# A nanobody against a lipocalin-like protein

The target was a lipocalin-like domain-containing protein from Bacteroidota.

Target sequence: MKTVFKLSLLILAISLTSCSKDRDNDTSGSQNLTGLAAFLNGEFNVTRTDYNGSLTTVIATIPLNGTGTGTQGFYNFNANAKTVSYSVQTTMQASVLGQNIDFPVNVGGNGTIQYVSDTRFTISDPNNGTTTYDVSNQSSTGLRATTRFETDTLGGTVDLLLDVYLEKK

Starting nanobody, numbered sequentially along the chain: QVQLVEYGGGSVQAGGYLRLSCVASGSTISNYFMGWYRQAPGKERELVASIYKDVIINYADSVKGRFTISRDNAKNTVYLQMNSLKPEDTAVYYCAAGRFLSRRFAYWGQGTQVTVSS

This is the structural model for those sequences.
């Protein structure tokens, strides 16, 4: 029996629903963008984050639910090249043993984009793997992109839905 | 970019004690999950202990009650006090650091050898 304290390195917080062989929405040429690719092109600011989920330690499962503080960041999409540069900085909070504890988050990198549908895209980053984003609340200038983080950390297993709100610059 | 350097390894007899230190540079460790891992020859690297904000503290079952992790943010240093050492504690001990939700792997030191003779 494994009785060792072990943080399983499980990078399945990202949905695996993007195992599609669908390659067709950019079939006509390099600059005829449609749908989500036409919208998610250029520079976007991160204006808000919401988080919902938990951190599970060996002694407790700690709820993590709220709106991030100190939120800043960007997503710079190039839909023709299918590349993205991105950064999200935000601070999550939870009560642990009666104390309000900050959990600063800083994620980002450079990756490639797959525009899976009008409501789904993925970013594949050598350092972060493949992240699936589900789109909702789309307006003429912005949208909400939701991803799931399910990963092991030094302190426990995190399982969160993270909503990232993007607005065109 | 956190650099981590481990100190305090060595050889001791079973039942002895050692204190490991992990000095960080490049960034403050106050908002990092910090931990100690070990790897014995032919074994996978395993978590020994971890700490965040002196509130979230975890130990492997095999060291619980014998080892104590602590941190001193002013010195940017994490400690592992190892008491009642056993031959099976013989390993290279690594310090590690990670951020909450980071997709990057944790930062790692180069390791320090601990050898416990029977």
């Amino acid at each position: 029996m494994k009785t060792v304290f072990k943080l399983s390195l499980l990078i399945l917080a990202i949905s695996l629903t993007s195992c599609s062989k669908d390659r067709d929405n950019d079939t006509s040429g390099s600059q005829n963008l449609t749908g989500l690719a036409a919208f998610l092109n250029g520079e976007f600011n991160v204006t808000r984050t919401d988080y919902n989920g938990s951190l599970t330690t060996v002694i407790a499962t700690i709820p993590l639910n709220g709106t991030g503080t100190g939120t800043q960041g960007f997503y710079n999409f190039n839909a023709n090249a299918k590349t993205v540069s991105y950064s999200v900085q935000t601070t999550m909070q939870a009560s642990v043993l009666g104390q309000n504890i900050d959990f600063p988050v800083n994620v980002g990198g450079n990756g490639t984009i797959q525009y899976v549908s009008d409501t789904r895209f993925t970013i594949s980053d050598p350092n972060n793997g493949t992240t699936t984003y589900d789109v909702s609340n789309q307006s003429s200038t912005g949208l909400r992109a939701t991803t799931r983080f399910e990963t092991d950390t030094l302190g426990g297993t995190v399982d969160l839905l993270l909503d990232v709100y993007l607005e065109k610059k | 970019q956190v650099q981590l350097v481990e100190y305090g390894g060595g050889s001791v007899q079973a039942g002895g004690y050692l204190r490991l230190s992990c000095v960080a540079s490049g960034s403050t460790i106050s908002n990092y999950f910090m931990g100690w891992y070990r790897q014995a020859p032919g074994k996978e690297r395993e978590l020994v202990a971890s700490i965040y904000k002196d509130v979230i503290i975890n130990y492997a079952d095999s060291v619980k009650g014998r080892f104590t992790i602590s941190r001193d943010n002013a010195k940017n240093t994490v400690y592992l006090q190892m008491n009642s050492l056993k031959p099976e504690d013989t390993a290279v001990y690594y310090c590690a650091a990670g951020r909450f939700l980071s997709r990057r792997f944790a930062y790692w030191g180069q390791g320090t050898q601990v050898t416990v003779s029977s």

Binding was never measured: every structure and outcome described here was predicted by computation.

## CDR3 and the target's strands

The first design carried L101I in the binder's CDR3, where leucine had rested against the target's V105 and V158. The change was a predicted loss for binding, and the starting design was kept. The pose shifted, and isoleucine only grazed target F103, P104 and T153. Isoleucine branches closer to the backbone than leucine does, which may have kept it from reaching the two valines.

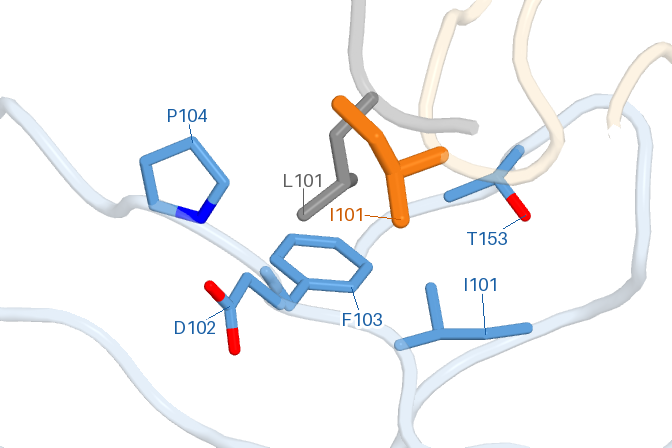
L101I near target F103, P104 and T153, with the old binder overlaid on the new pose, the old side chain gray, the new one orange and target residues blue. Throughout, dashed lines are the polar contacts of just the one model drawn; the description keeps to bonds found in a majority of the models.

The F100W variant, also built from the starting design, replaced a CDR3 phenylalanine that lay against target F103 and V158. It was predicted to be the stronger binder and became the best design so far. In a shifted pose, tryptophan kept both contacts, added target L55 and P104, and hydrogen-bonded to the P104 backbone, while its own backbone bonded to target T153 and G155. The larger ring probably helped by covering more nonpolar surface and supplying an NH donor.

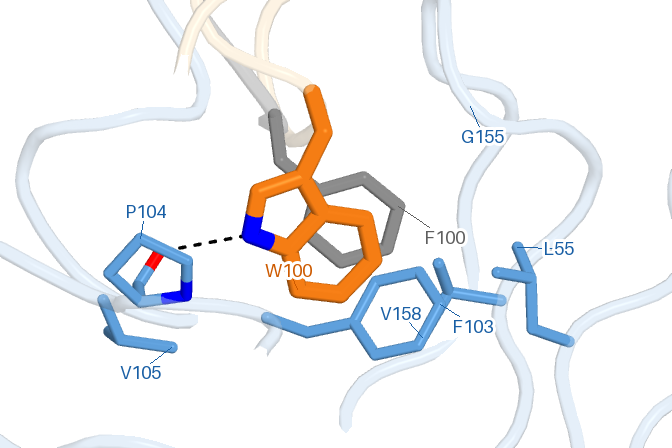
F100W among target L55, F103, P104 and V158, with the old binder overlaid on the new pose.

W100L/L101S/R104S replaced that tryptophan, the leucine now touching target V105 and F149, and a CDR3 arginine that brushed target L154. This binder was predicted to stick far worse than the best design so far and was dropped. No reliable pose emerged. Shrinking two adjacent hydrophobic side chains was a plausible cause, though the three changes could not be separated.

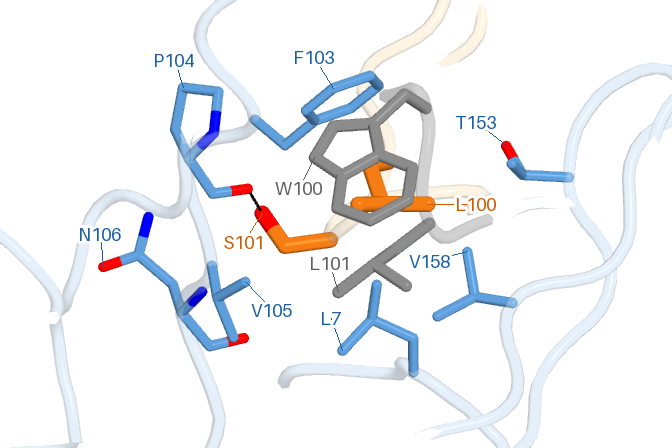
W100L and L101S with target F103, P104, V105 and V158.

## The target's L154 loop and nearby strands

G98K/R99E/S102H altered three CDR3 positions. G98 had lightly touched target L154, R99 had skimmed target N106 and L154, and S102 had shared a backbone hydrogen bond with L154. In short, the prediction was better binding, and all three changes were carried forward.

The pose moved again. K98 lay against target L154 and hydrogen-bonded to the D152 backbone, whereas E99 and H102 made only glancing contacts. The binder's Y37 and S50 also engaged L154, and F33 traded target G155 for T153, although W100 gave up its packing on L55 and P104. A closer grip on the loop may have explained the gain, but this design could not assign it to one change.

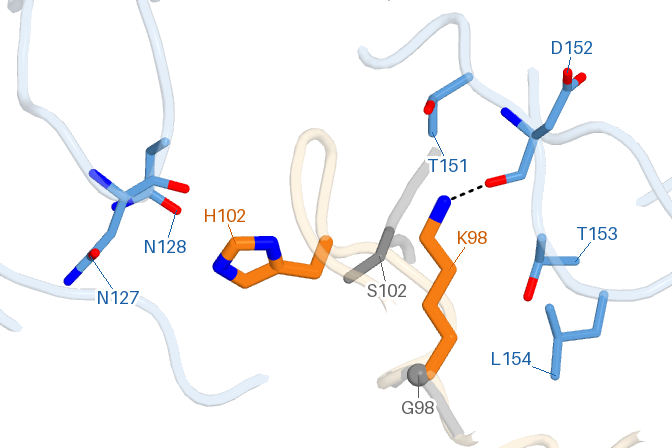
G98K and S102H near target N127, N128, D152 and L154, with the old binder overlaid on the new pose.

K98M replaced the lysine that touched target L154 and bonded to the D152 backbone. Predicted binding strength shrank, so lysine stayed. Methionine packed against target T153 and L154, but the D152 bond disappeared, as did the bond from binder S50 to L154. The position seemed to need a hydrogen-bond donor as well as a long chain.

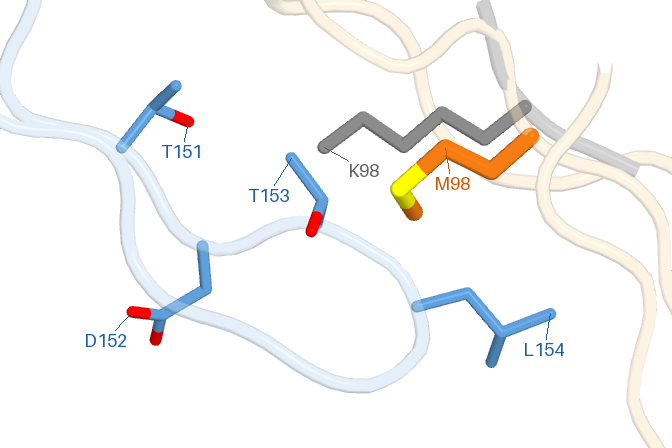
K98M beside target D152, T153 and L154.

F33Q/Y52I/R104G spanned all three CDRs. In CDR1, F33 had covered target L55, T153 and L154. In CDR2, Y52 had contacted target I101 and F103 and bonded to the D102 backbone, while R104 had touched target N128 and bonded to the P126 backbone. The variant's computed affinity was far lower than that of the best design so far, and it was set aside.

Q33 remained on the loop and bonded to the L154 backbone, but I52 made only faint contacts and G104 no lasting ones. Binder W100 also left target L64 and M92. Removing two aromatic rings may have loosened the fit, though no single change could be blamed.

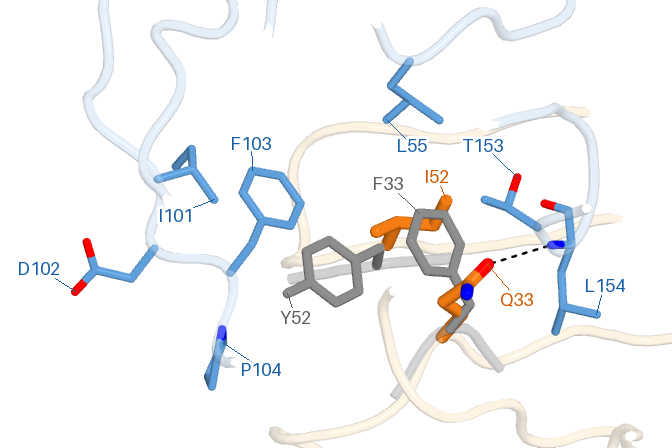
F33Q and Y52I with target L55, I101, F103 and L154.

L101N changed the binder leucine that now sat among target V105, F149, V158 and L160. It amounted to a large predicted loss for binding, and leucine was retained. The complex could not be modelled with confidence. Asparagine is close to leucine in size, but its amide would probably have shed water without finding partners among these nonpolar side chains.

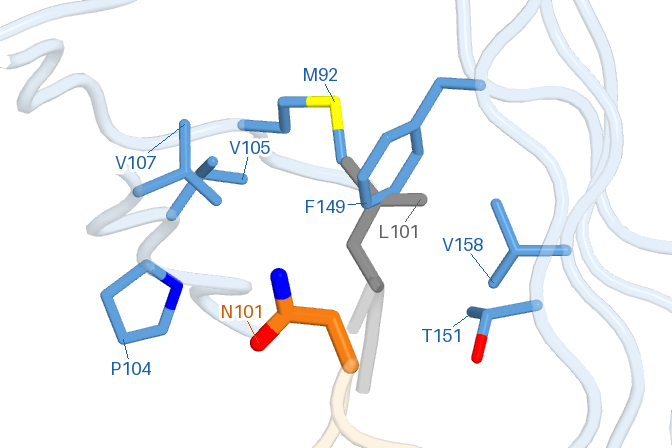
L101N with target V105, F149 and V158.

The S50Q variant changed a CDR2 serine that both touched target L154 and hydrogen-bonded to its backbone. Compared with the best design so far, it was predicted to be much the weaker binder and was not kept. Glutamine bonded to the backbones of target L154 and G155 and packed against G155, but binder W100 lost target V105. The longer side chain may have pushed the partners out of register despite its added hydrogen bonding.

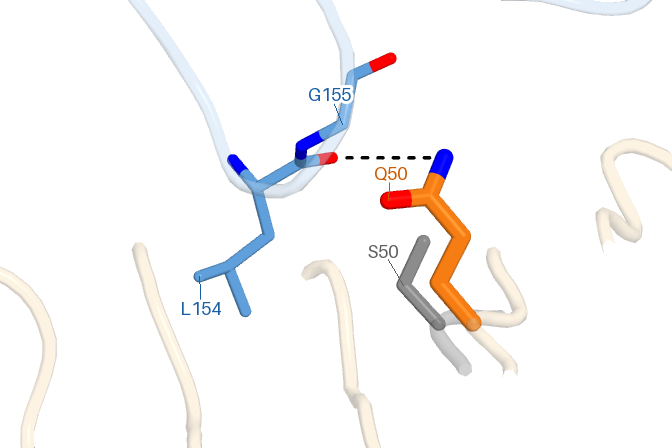
S50Q beside target L154 and G155.

## CDR3 and the target's polar patch

N31Y/G35V/R103F combined two CDR1 changes with one in CDR3. N31 had rested on target P104, and G35 had just reached target L154. R103 had packed against target T131 and F149, hydrogen-bonding to T131 and the R148 backbone. The resulting binder was expected to stick far worse than the best design so far and was discarded.

Y31 touched target D102 and P104, V35 met L154, and the binder's new F103 moved to target T151 and D152. The arginine's hydrogen bonds were gone, along with the bond from binder S50 to L154. Either those losses or crowding by valine could have outweighed the added packing.

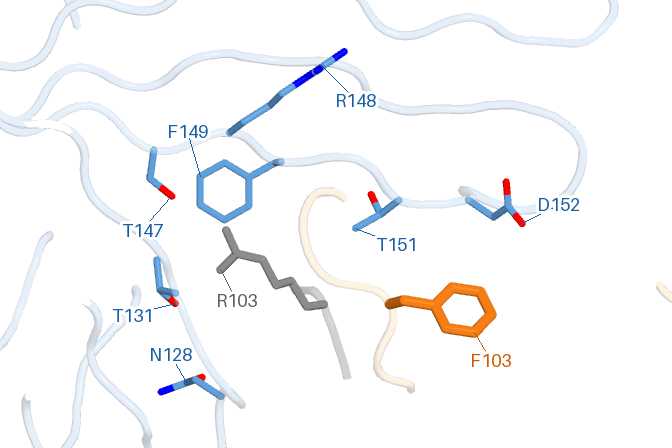
R103F with target T131, R148, F149, T151 and D152.

K53Y/R103K/F105Y replaced the same arginine, a CDR2 lysine lying on target I101, and a CDR3 phenylalanine lying on target N127. The prediction came down to much worse binding, so none of these changes was adopted. Y53 still touched target I101, but K103 packed only on T151 and Y105 had no stable partner. Binder W100 and L101 also lost target V105 and L160, respectively. The missing arginine bonds were again a possible cause, entangled with the other changes.

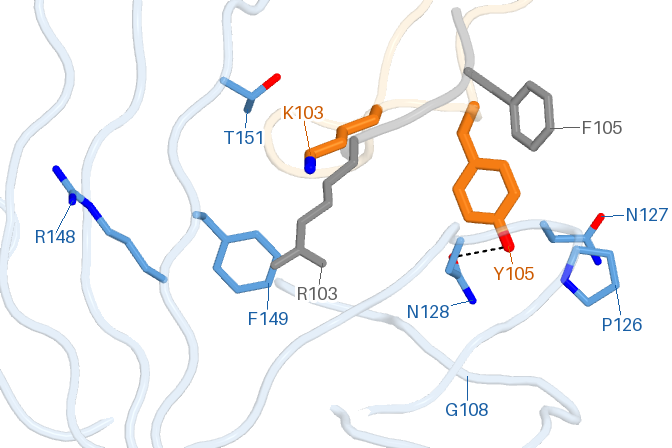
R103K and F105Y near target N127, N128, R148, F149 and T151.

H102S restored the original serine in place of a histidine that only skimmed target N127, N128 and T151. Predicted binding strength grew, and this became the best design so far. Serine merely brushed T151, while binder Y52 lost its bond to target D102 and R104 left target N128, so the contacts did not explain the gain. The reversal did show that the earlier predicted improvement had not required histidine: G98K/R99E was enough.

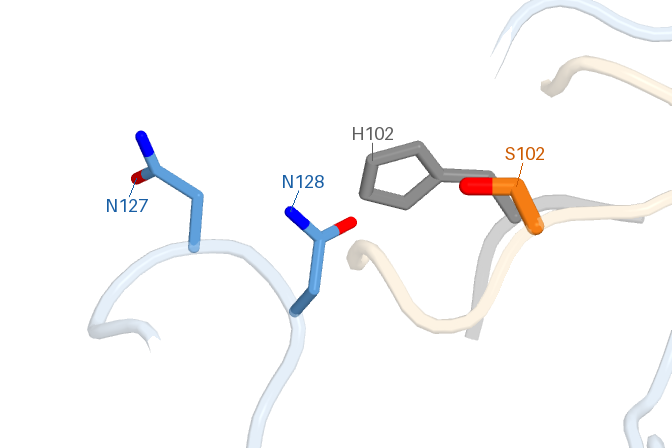
H102S near target N127 and N128.

W100M replaced the tryptophan that by now contacted target L64, M92, F103, V105 and V158 and bonded to the P104 backbone. The variant's modelled affinity was about the same as that of the best design so far, and tryptophan stayed. Methionine held target M92, F103 and V158. Binder F33 gained target F103, and Y52 regained I101 and the D102 bond, although binder R103 lost a bond to target T147. A flexible hydrophobic chain apparently sufficed when neighbours compensated, so the ring and its hydrogen bond were not essential in this pose.

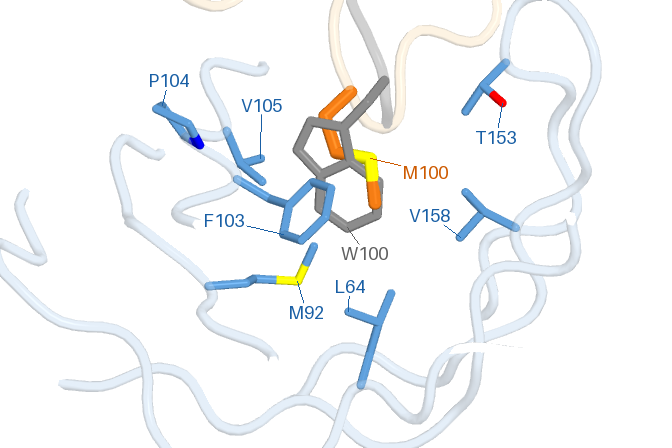
W100M among target L64, M92, F103, P104 and V158.

R103K was then tested alone. The binder's arginine had lain against target N128, T131 and F149, with hydrogen bonds to T131, T147 and the R148 backbone. The change counted as a predicted loss for binding, and arginine remained. Lysine only grazed target N128, T130, T131 and T151. Because the positive charge was conserved, the likely advantage of arginine was its flat guanidinium group, which can bond to several partners at once.

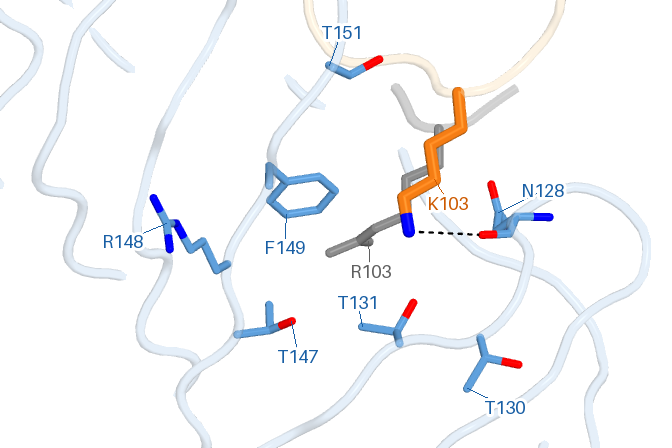
R103K with target N128, T131, T147, R148 and F149.

## CDR2 and the flank of CDR3

The I56T/S102A/R104S variant was built from the best design so far. There, I56 in CDR2 had nestled against target T57, I62 and F103, S102 had brushed target T151, and R104 had touched target N127. The variant was predicted to be far the weaker binder and was abandoned. It gave no dependable pose. A smaller, more polar residue at position 56 may have undermined the hydrophobic contact, but that change was not isolated.

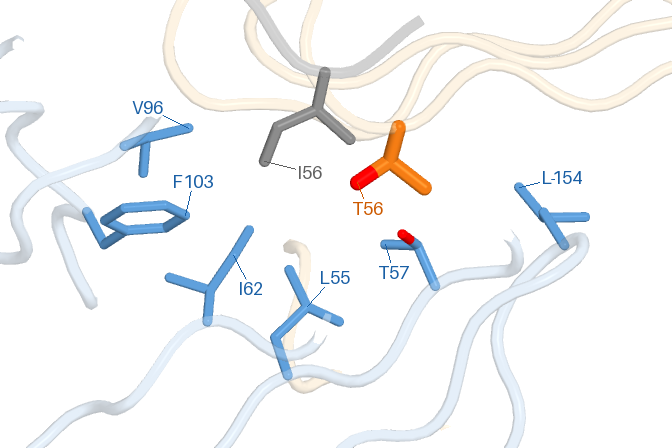
I56T with target T57, I62 and F103.

S50N returned to the binder serine that packed on target L154 and bonded to its backbone. This binder was modelled as sticking worse than the best design so far, so serine was kept. Asparagine preserved the bond but lost the packing, and new contacts from binder I56 to target I59 and binder A96 to target L154 did not make up for it. Together with S50Q, this suggested that an amide was too bulky here.

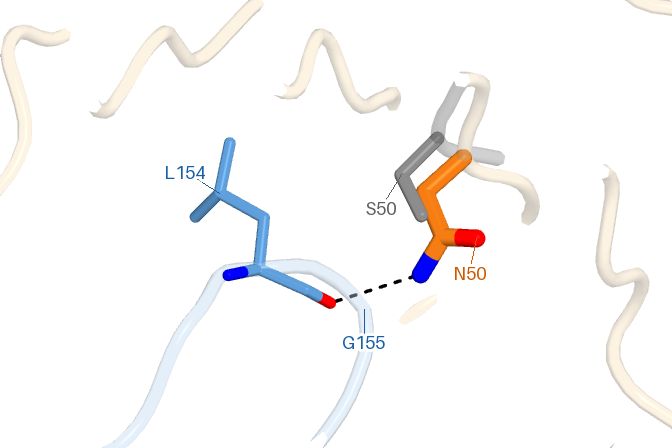
S50N beside target L154 and G155.

R104S by itself removed the CDR3 arginine that rested on target N127. In brief, no real change in binding was predicted, and R104 stayed. Serine hydrogen-bonded to the N127 backbone, apparently an even trade. The poor prediction for I56T/S102A/R104S therefore probably arose from its other changes or from the combination.

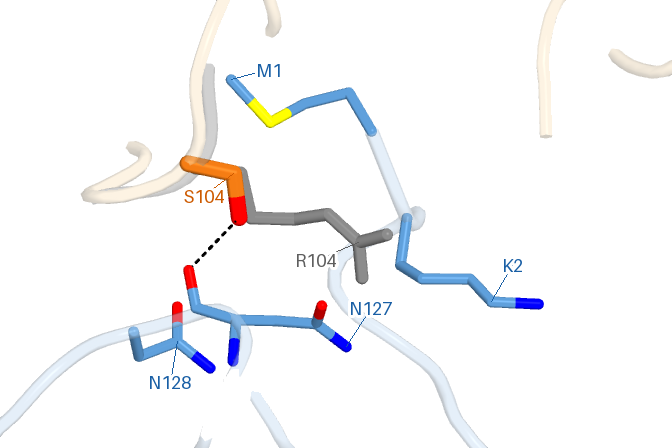
R104S near target N127 and N128.

S102G removed the side chain of a binder serine that had made only light contact with target T151. Computed binding strength fell, and serine was retained. Glycine skimmed target N106, V107 and N128. Binder R104 gained contacts with target N127 and N128, but R103 lost its packing on T131 and its bonds to T147 and R148. Serine may have served mainly to keep the neighbouring arginine in position, which the more flexible glycine did less well.

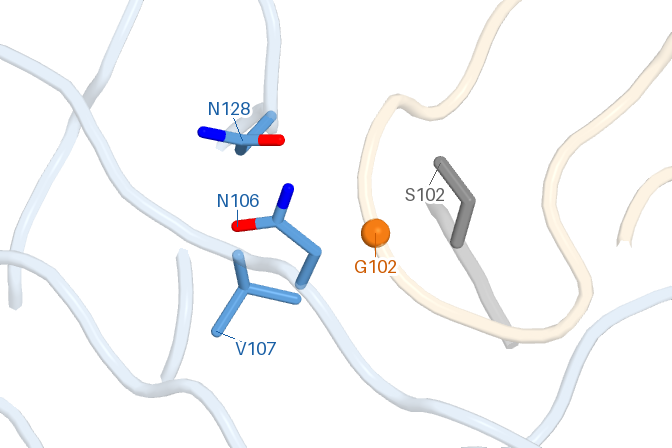
S102G near target N106, V107 and N128.

S50D/S102A/R103L replaced the serine bonded to target L154, the serine near target T151, and the arginine bonded to target T131, T147 and R148. Its predicted affinity was far below that of the best design so far, and it was not carried forward. D50 touched L154 without a hydrogen bond, A102 barely reached target T3, and L103 packed on target V107, N128 and F149. Losing hydrogen bonds at two separate sites was a likely cause, though each change's share was unknown.

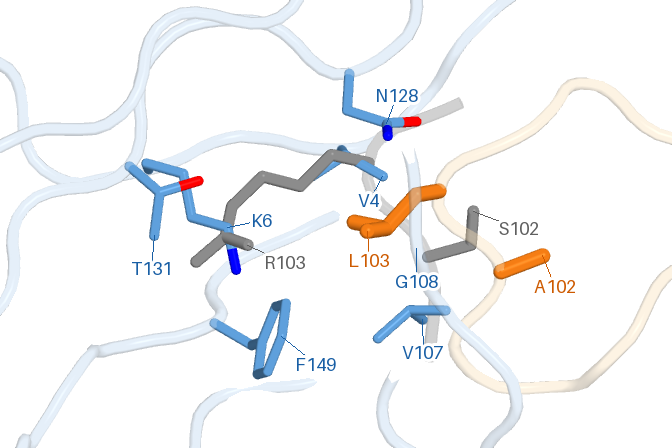
R103L and S102A with target V107, N128, T131 and F149.

## What the target wants from a binder

The best design overall differed from the start by G98K/R99E/F100W. It was predicted to bind far better, and its interface was modelled with confidence.

Final sequence: QVQLVEYGGGSVQAGGYLRLSCVASGSTISNYFMGWYRQAPGKERELVASIYKDVIINYADSVKGRFTISRDNAKNTVYLQMNSLKPEDTAVYYCAAKEWLSRRFAYWGQGTQVTVSS

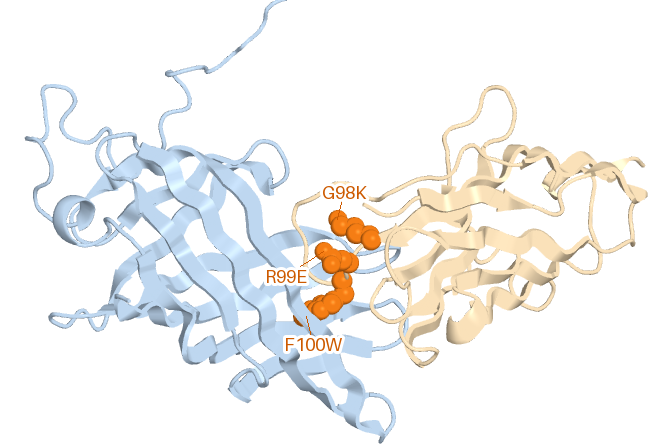
The whole final complex, with the target pale blue, the binder pale orange and the side chains that differ from the start as orange spheres.

The predictions favored a hydrophobic centre in CDR3. Binder position 100 suited tryptophan, or about equally methionine, against target M92, F103 and V158. Position 101 suited leucine against target V105, F149, V158 and L160. Beside them, binder Y52, V55 and I56 covered the nonpolar surface around target V96, I101 and F103, although none was tested alone.

Around that centre, the predictions favored well-fitted hydrogen-bonding residues. The binder's small S50 and long K98, with F33 and Y37, held the target's L154 loop, and R103 bonded to target T131, T147 and R148. Serine was the preferred residue at binder position 102, while position 104 accepted arginine or serine. E99 was never separated from K98, so its own value remained unknown.

The changes to avoid, according to the predictions, were isoleucine or asparagine at binder position 101, an amide at 50, methionine at 98, histidine or glycine at 102, and even the conservative lysine at 103.